# Tuning a nanobody against a STAS domain protein

The target is a STAS domain protein from Planctomycetota, possibly one domain of a longer chain.

Target sequence: MVTTTTQGAVAVLAVDAPLNAESSDALRSAVEALPRIGRPQLVIDLSGVPLIDSAGCEALLDVRDSVCDIGGACCLAGVAPLCRDILWAAGLDEGFDVFQGTKEAVASYAR

The site is a mostly helical patch, where the target's nonpolar Ile86, Trp88 and Ala89 lie near acidic Asp85, Asp93 and Glu94. The binder is a 113-residue nanobody, numbered sequentially.

Starting binder: QVQLQESGGGLVQPGGSLRLSCAASGTISSILIMGWYRQAPGKERELVASIIKGDRTRYAESVEGRFTISRDNVKNTLYLQMNSLKPEDTAMYYCRDLLRDSWGQGTQVTVSS

Here is the predicted structure of the unmutated complex.
């Protein structure tokens, strides 16, 4: 459902399910479990997510805010067309940098 | 299970107006996110207007100020009021529950000079 990997200093959280209340709790728990080493650099990989509901939108904002509050950064990768439209309709599109895939998203932190 | 059917398209001159309707077979107020998409010939479908539960609306920049999305929960109908129509608005228009994975037949809007 939520898989955590690390690429250098970047944490990649991959969601492999619809982003709803259950998977959102898993996502929040995965973020809370990350090592508190420096400023977190986070990629949320949505390539396995076919659908995002209102709970999912709230979770994305919560994670971004929690990471940014401690000086880190958070971006999205692999957003499918339907999820892109949902994020736009919900007004979240302007709150995240979005990358085609995790490779590009991780590379953004090397600058 | 809400089924949606578009109507109200037609041929109109530039500067004209049309109102599209989207009749729902079930309770429209239970739908979290609804929207109007359009697809011009040779182009991908694009979301041009959306309305969420609680009646917050959003518009693509290309139609903002000219199009108005609304819904009537008593009549179970979603509307798109299109004013100041331009030839580039020519497209097949679809209403959609964004959380569903199917498309209806749509309604054709043609703006000819």
């Amino acid at each position: 459902m939520v898989t955590t990997t690390t690429q250098g200093a970047v944490a990649v959280l991959a969601v492999d399910a619809p982003l709803n209340a259950e998977s959102s709790d898993a996502l929040r728990s995965a973020v809370e479990a990350l090592p508190r080493i420096g400023r977190p650099q986070l990629v949320i990989d949505l390539s396995g997510v076919p659908l995002i509901d209102s709970a999912g939108c709230e979770a994305l904002l919560d994670v971004r805010d929690s990471v940014c509050d401690i000086g880190g950064a958070c971006c999205l990768a692999g957003v499918a067309p339907l999820c892109r439209d949902i994020l736009w309709a919900a007004g979240l599109d302007e709150g995240f940098d979005v990358f085609q895939g995790t490779k590009e998203a991780v590379a953004s932190y090397a600058r | 299970q809400v089924q949606l059917q578009e109507s109200g398209g037609g041929l109109v001159q530039p500067g004209g107006s049309l109102r599209l309707s989207c009749a729902a077979s079930g309770t429209i107020s239970s739908i979290l996110i609804m929207g109007w998409y359009r697809q011009a010939p040779g182009k991908e479908r694009e979301l041009v207007a959306s309305i969420i539960k609680g009646d917050r609306t959003r518009y693509a920049e290309s139609v903002e100020g000219r199009f108005t999305i609304s819904r009537d929960n008593v009549k179970n109908t979603l509307y798109l009021q299109m004013n100041s129509l331009k030839p580039e608005d020519t497209a097949m228009y679809y209403c959609r529950d964004l959380l569903r994975d199917s498309w209806g037949q749509g309604t054709q809007v043609t703006v000819s000079s």

All structures and binding outcomes here are computed, not measured.

At the outset, the binder's framework Tyr37 hydrogen-bonds to the target's Asp85, and framework Leu47 rests against Asp85 and Trp88. The CDR2 and CDR3 loops supply the other main contacts. Each variant makes its swaps on the running best, initially the starting binder, and is compared with it.

## CDR2 beside Trp88 and Ala89

Is there any binding benefit from S50Q?

Result: None; it is predicted to be a major liability. The binder's small Ser50 sits against the target's Ala89. With glutamine the complex cannot be modelled reliably, perhaps because the longer side chain lacks room.

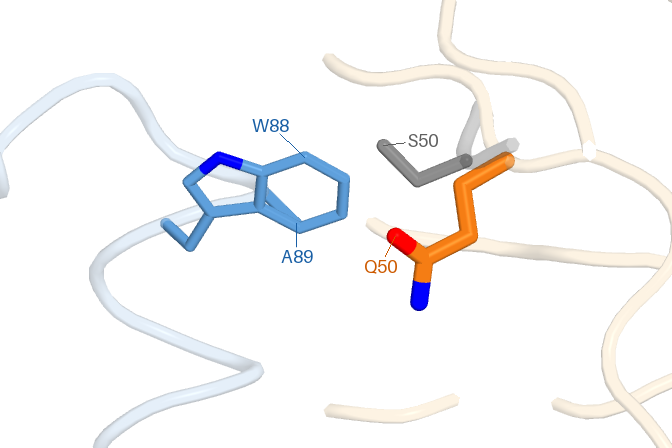
S50Q beside the target's Trp88 and Ala89, with the old side chain gray, the new one orange and target residues blue. The close-ups each come from a single predicted structure, whose polar contacts are dashed; only those that persist from model to model count as bonds in the text.

Pairing R58N with L98P would impair recognition of the target. True?

Result: True, predicted recognition is severely impaired. The binder's Arg58 lies against Trp88, hydrogen-bonds to its backbone and forms salt bridges with Asp93 and Glu94. In CDR3, Leu98 covers the target's Asp85 and Ile86. No dependable pose emerges, and either swap could be responsible.

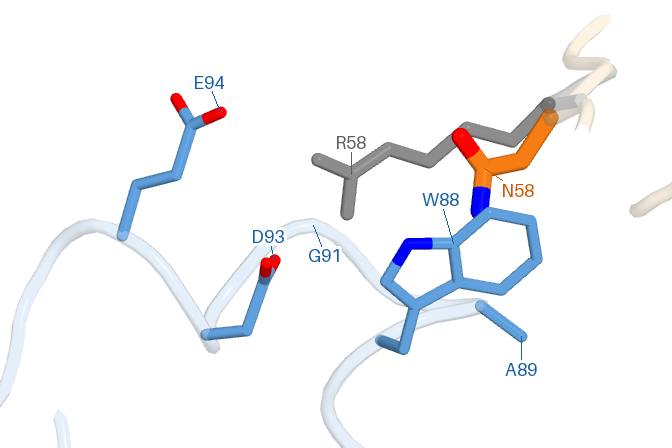
R58N laid onto the earlier pose, near the target's Trp88, Asp93 and Glu94.

What would you expect from R58H alone?

Result: Expect much weaker binding, with no clear placement on the target. Histidine is shorter than arginine and mostly uncharged, so it probably cannot reach across Trp88 to pair with the target's acids.

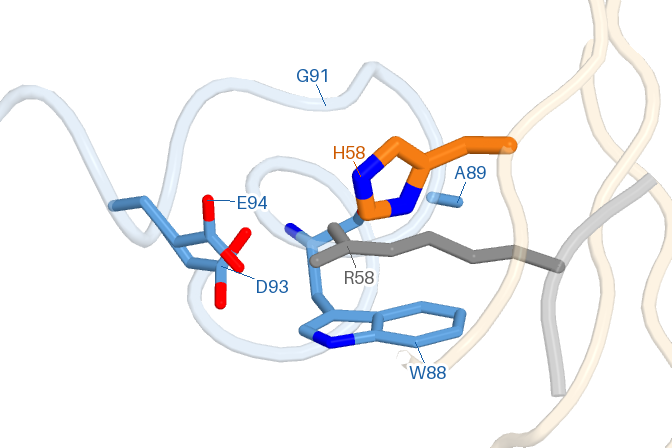
R58H with the target's Trp88, Asp93 and Glu94.

## Across the three loops

If L32R and R96Y are made together, does binding suffer?

Result: Yes, predicted binding suffers badly, and the pose becomes uncertain. The binder's Leu32 in CDR1 only grazes the target's Ser54, as Arg96 in CDR3 does Leu82. Such light contacts do not explain the loss.

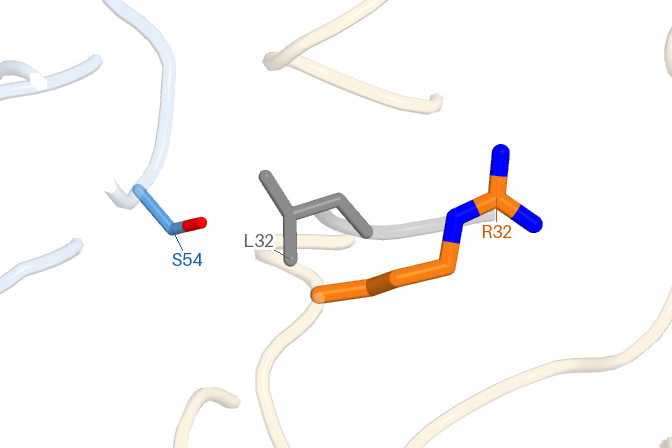
L32R beside the target's Ser54.

Would you expect R58I with L98H to help the binder engage?

Result: No, the pair should greatly hinder engagement, and no trustworthy pose is found. Isoleucine cannot form Arg58's salt bridges, while histidine brings a polar ring where Leu98 meets the target's Ile86. Both could contribute.

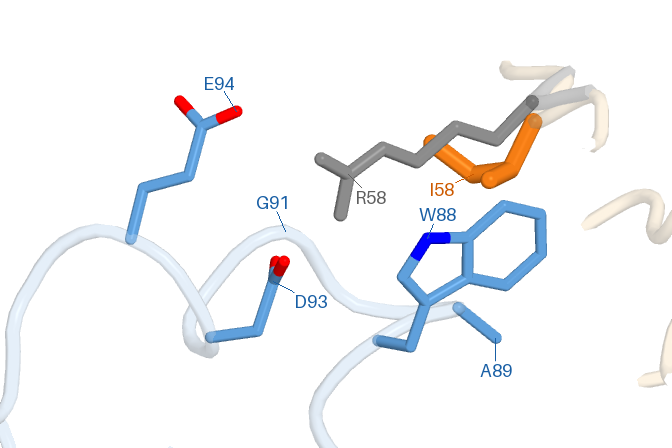
R58I laid onto the earlier pose, near the target's Trp88, Asp93 and Glu94.

Does combining S50K and L98F bring any benefit?

Result: None; the predicted penalty is large, and the binder finds no settled position. Both swaps add bulk, one against the target's Ala89 and the other against Asp85 and Ile86, so crowding is plausible at either spot.

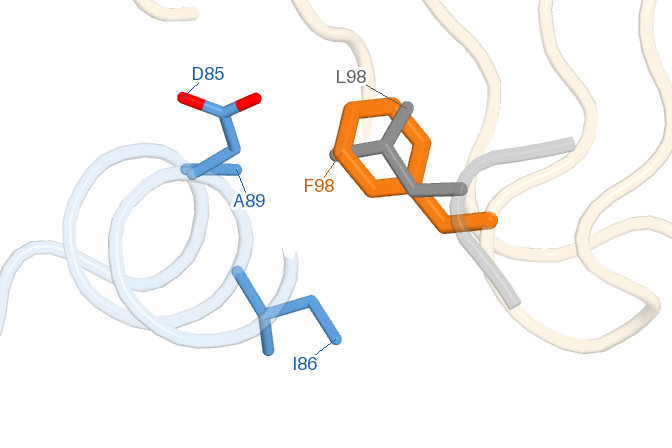
L98F laid onto the earlier pose, beside the target's Asp85, Ile86 and Ala89.

Together, L32F, R58V and Y59F would impair recognition. True?

Result: True, predicted recognition is impaired, and the pose is unreliable. The binder's Leu32 and CDR2 Tyr59 merely brush the target's Ser54 and Trp88, respectively. Losing Arg58's reach and charge is the likeliest cause, though it is not isolated.

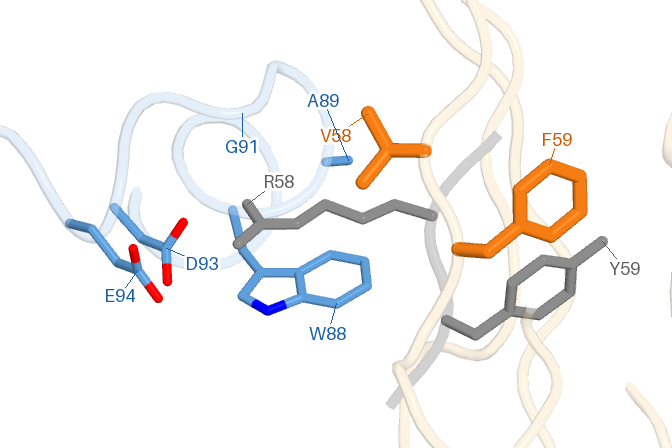
R58V and Y59F near the target's Trp88, Asp93 and Glu94.

What would you expect from L32I, Y59F and L99M?

Result: Expect stronger binding; this variant becomes the running best. The binder's Leu99 in CDR3 contacts Ile86, whereas flexible Met99 reaches both Ile86 and Asp53. Ile32 makes no lasting contact, and Phe59 still just brushes Trp88. Elsewhere, the binder's Arg96 gains a salt bridge to Asp85, and Leu98 and Asp101 settle against Leu82. Methionine's reach may help, but the three swaps share the credit.

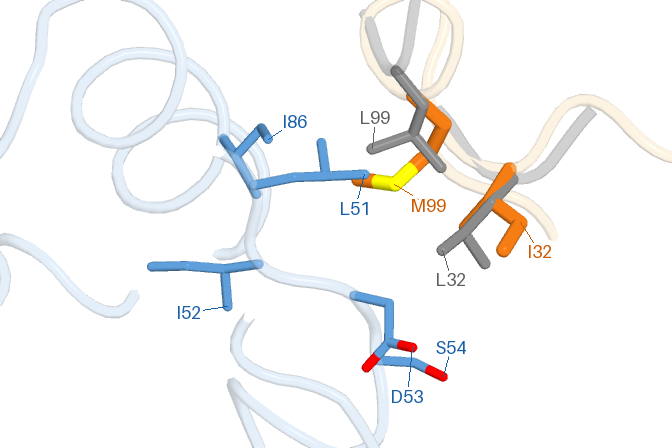
L99M and L32I with the target's Asp53, Ser54 and Ile86.

If R58T, F59V and M99I are made, does binding suffer?

Result: Yes, computed binding falls sharply, leaving no credible pose. All three replacements are shorter and branch near the backbone. Threonine cannot supply Arg58's charge, and isoleucine may not span the target's Asp53 and Ile86 as Met99 does.

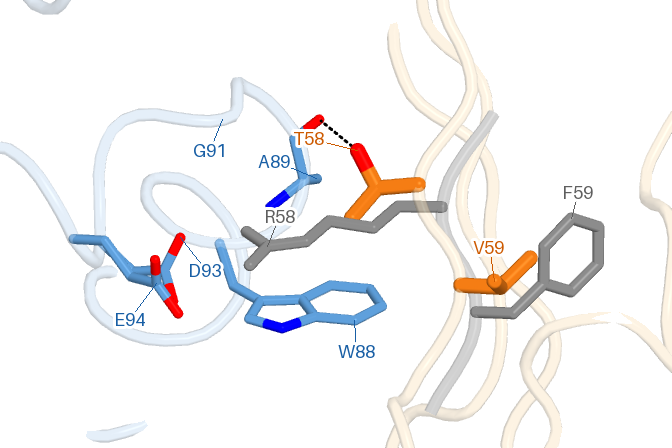
R58T and F59V near the target's Trp88, Asp93 and Glu94.

## Position 50 and Ala89

Would you expect S50D to help engagement?

Result: No, it should hinder engagement severely, and the binder cannot be placed with confidence. Aspartate is modestly larger than serine and would put a negative charge against the target's nonpolar Ala89, near acidic Asp85.

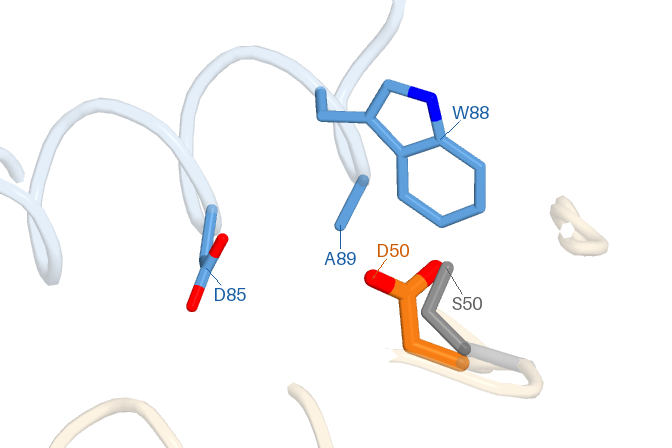
S50D laid onto the earlier pose, beside the target's Asp85, Trp88 and Ala89.

Is there anything to gain from S50Y?

Result: No, it is a large predicted liability. The pose shifts, and Tyr50 leaves Ala89 to contact the target's Leu82 and hydrogen-bond to Asp85, while Met99 gains Ser54. However, the binder's Arg56 loses its hydrogen bond to the Ala90 backbone, and Arg58 loses its bonds to the Trp88 backbone and Asp93. The ring apparently fits only by displacing CDR2.

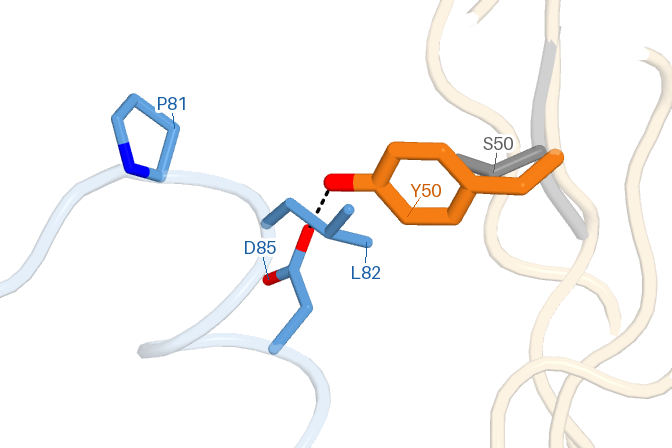
S50Y near the target's Pro81, Leu82 and Asp85, with the old binder laid onto the new pose.

S50I would impair recognition. True?

Result: True, predicted recognition drops steeply, with no well-defined pose. A nonpolar side chain might seem to suit the target's Ala89. Yet polar, charged, aromatic and aliphatic replacements for Ser50 all fare poorly, which points to their larger size.

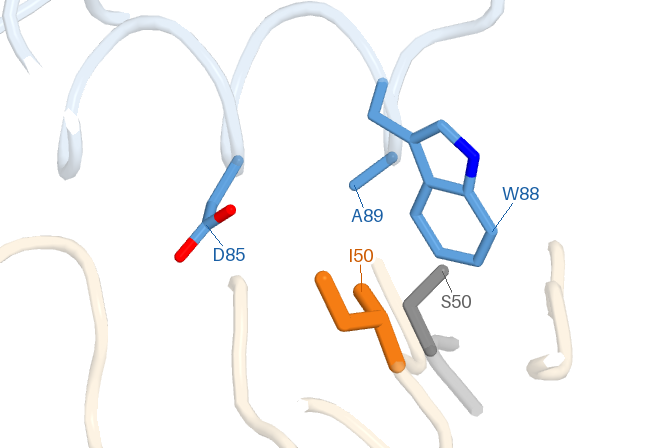
S50I beside the target's Asp85, Trp88 and Ala89.

## CDR3 and the acidic residues

What would you expect from R56D, R58S and L98E?

Result: Expect far weaker binding and no reliable pose. The binder gives up two CDR2 arginines that bond to the target's Ala90 and Trp88 backbones, and gains two acids facing an already acidic site. Glu98 also replaces leucine's packing against Leu82, Asp85 and Ile86. Repulsion is a reasonable guess.

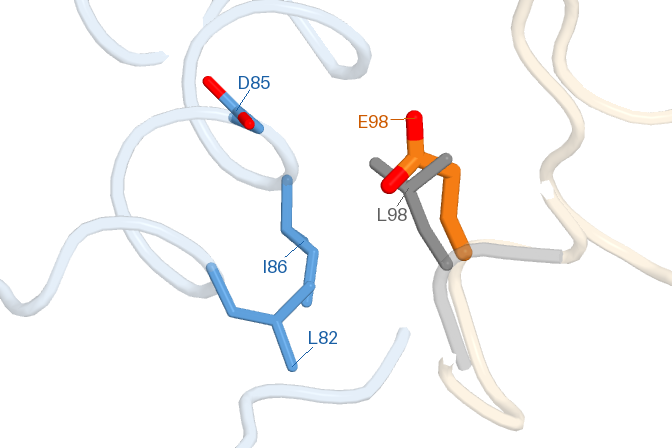
L98E laid onto the earlier pose, beside the target's Leu82, Asp85 and Ile86.

If R96S is made, does binding suffer?

Result: No, predicted binding actually improves, and Ser96 joins the running best. The salt bridge to the target's Asp85 disappears, serine makes no steady contact, and Leu98 loses Leu82. Meanwhile, the binder's Ile33 gains Ala89 and Met99 gains Ser54. Removing the bulky arginine may let the loops seat better, outweighing the lost charge pair.

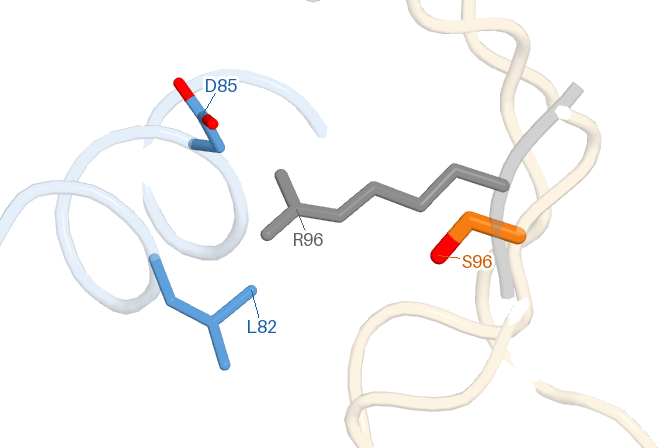
R96S near the target's Leu82 and Asp85.

Would you expect F59R with L98F to help engagement?

Result: No, they should hinder it greatly, and the pose is left in doubt. The binder's Phe59 only skims Trp88, whereas Leu98 lies against Asp85 and Ile86. A rigid ring at 98 may fit poorly, but that swap is never tested alone.

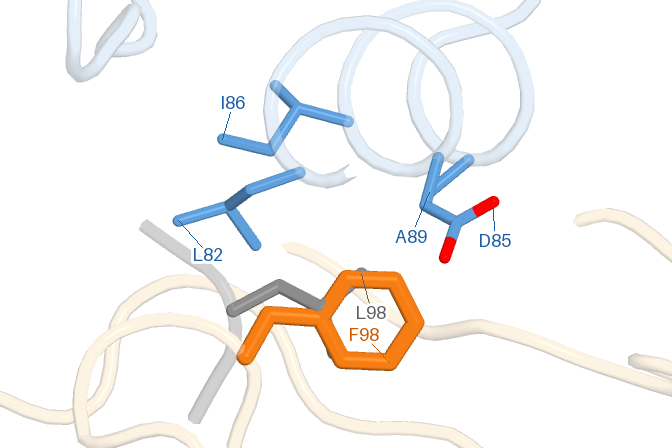
L98F beside the target's Leu82, Asp85, Ile86 and Ala89.

## CDR1 and CDR2

Is there any binding benefit from I32P with R58K?

Result: Yes, a predicted benefit, and both swaps enter the running best. Lys58 keeps the Trp88 packing, the backbone hydrogen bond and the Asp93 salt bridge, losing Glu94 but adding Ala89. Unlike the other replacements tried there, lysine remains long and positive. Pro32 lightly touches the target's Ser54 and may stiffen CDR1. Their contributions cannot be separated.

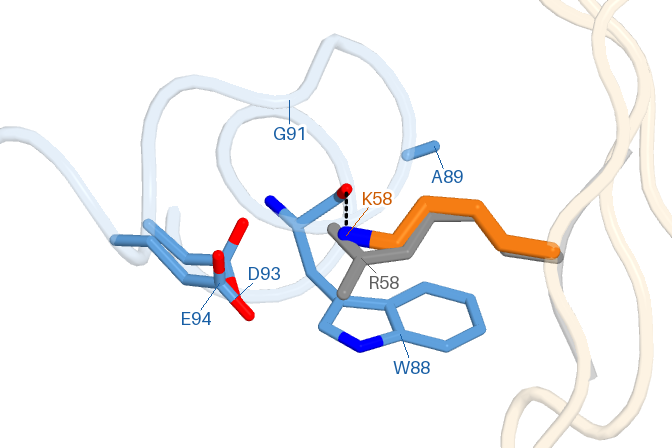
R58K with the target's Trp88, Ala89, Asp93 and Glu94.

I33Q would impair recognition. True?

Result: True, the predicted impairment is large, and no convincing pose remains. The binder's Ile33 in CDR1 nestles against the target's Ile86, Ala89 and Ala90. This nonpolar patch probably offers glutamine's amide little in return for burial.

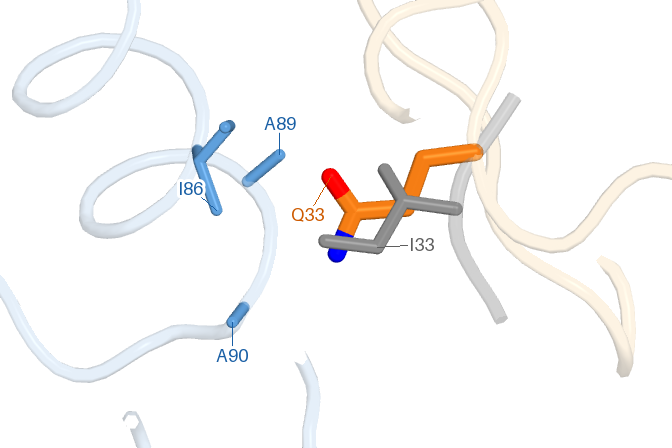
I33Q against the target's Ile86, Ala89 and Ala90.

What would you expect from P32L, K58R and M99L?

Result: Expect much weaker binding, although all three restore starting residues. Leu32 still grazes the target's Ser54, and Arg58 regains Glu94 but loses Ala89. Leu99 gives up Ser54, and the binder's Ile33 loses Ala89 and Ala90. Packing seems to matter more here than an extra salt bridge, though no single swap can be blamed.

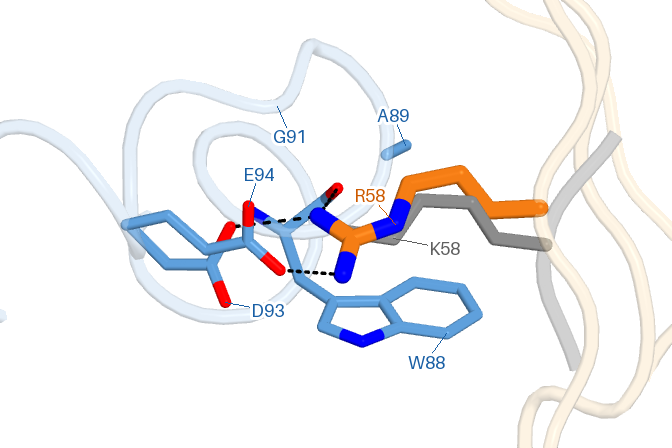
K58R with the target's Trp88, Ala89, Asp93 and Glu94.

## The whole interface

The best design overall carries L32P, R58K, Y59F, R96S and L99M. It is predicted to bind far better than the starting binder, with a confidently modelled interface.

Final binder: QVQLQESGGGLVQPGGSLRLSCAASGTISSIPIMGWYRQAPGKERELVASIIKGDRTKFAESVEGRFTISRDNVKNTLYLQMNSLKPEDTAMYYCSDLMRDSWGQGTQVTVSS

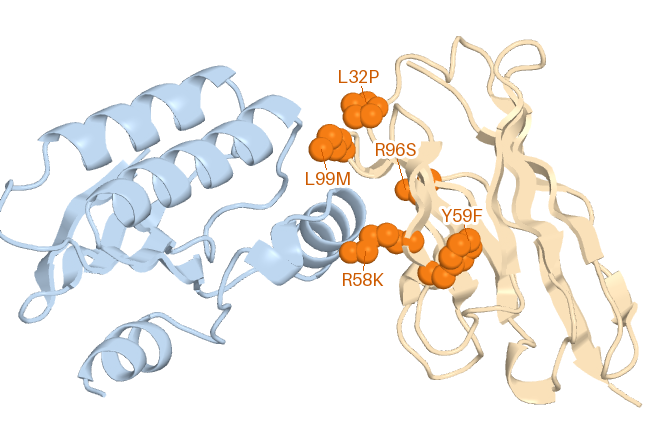
The final complex, with the target pale blue, the binder pale orange and side chains that differ from the start as orange spheres.

The predictions favor nonpolar binder side chains around the target's Ile86: Ile33 extending over Ala89 and Ala90, Leu98 beside Asp85, and flexible Met99 reaching Asp53 and Ser54. They also favor a long, positive residue at 58 that crosses Trp88 to Asp93, with lysine in the best combination. The binder's Tyr37 and Leu47 hold Asp85 and Trp88, and Asp101 meets Leu82, though none of the three is varied.

Small serines are favored at binder positions 50 and 96, even at the cost of a salt bridge at 96. The predictions argue against enlarging 50, putting a short, uncharged residue at 58 or placing polar glutamine at 33. Replacing Leu98 and adding acids also look unpromising, though the evidence for Leu98 comes only from combined swaps.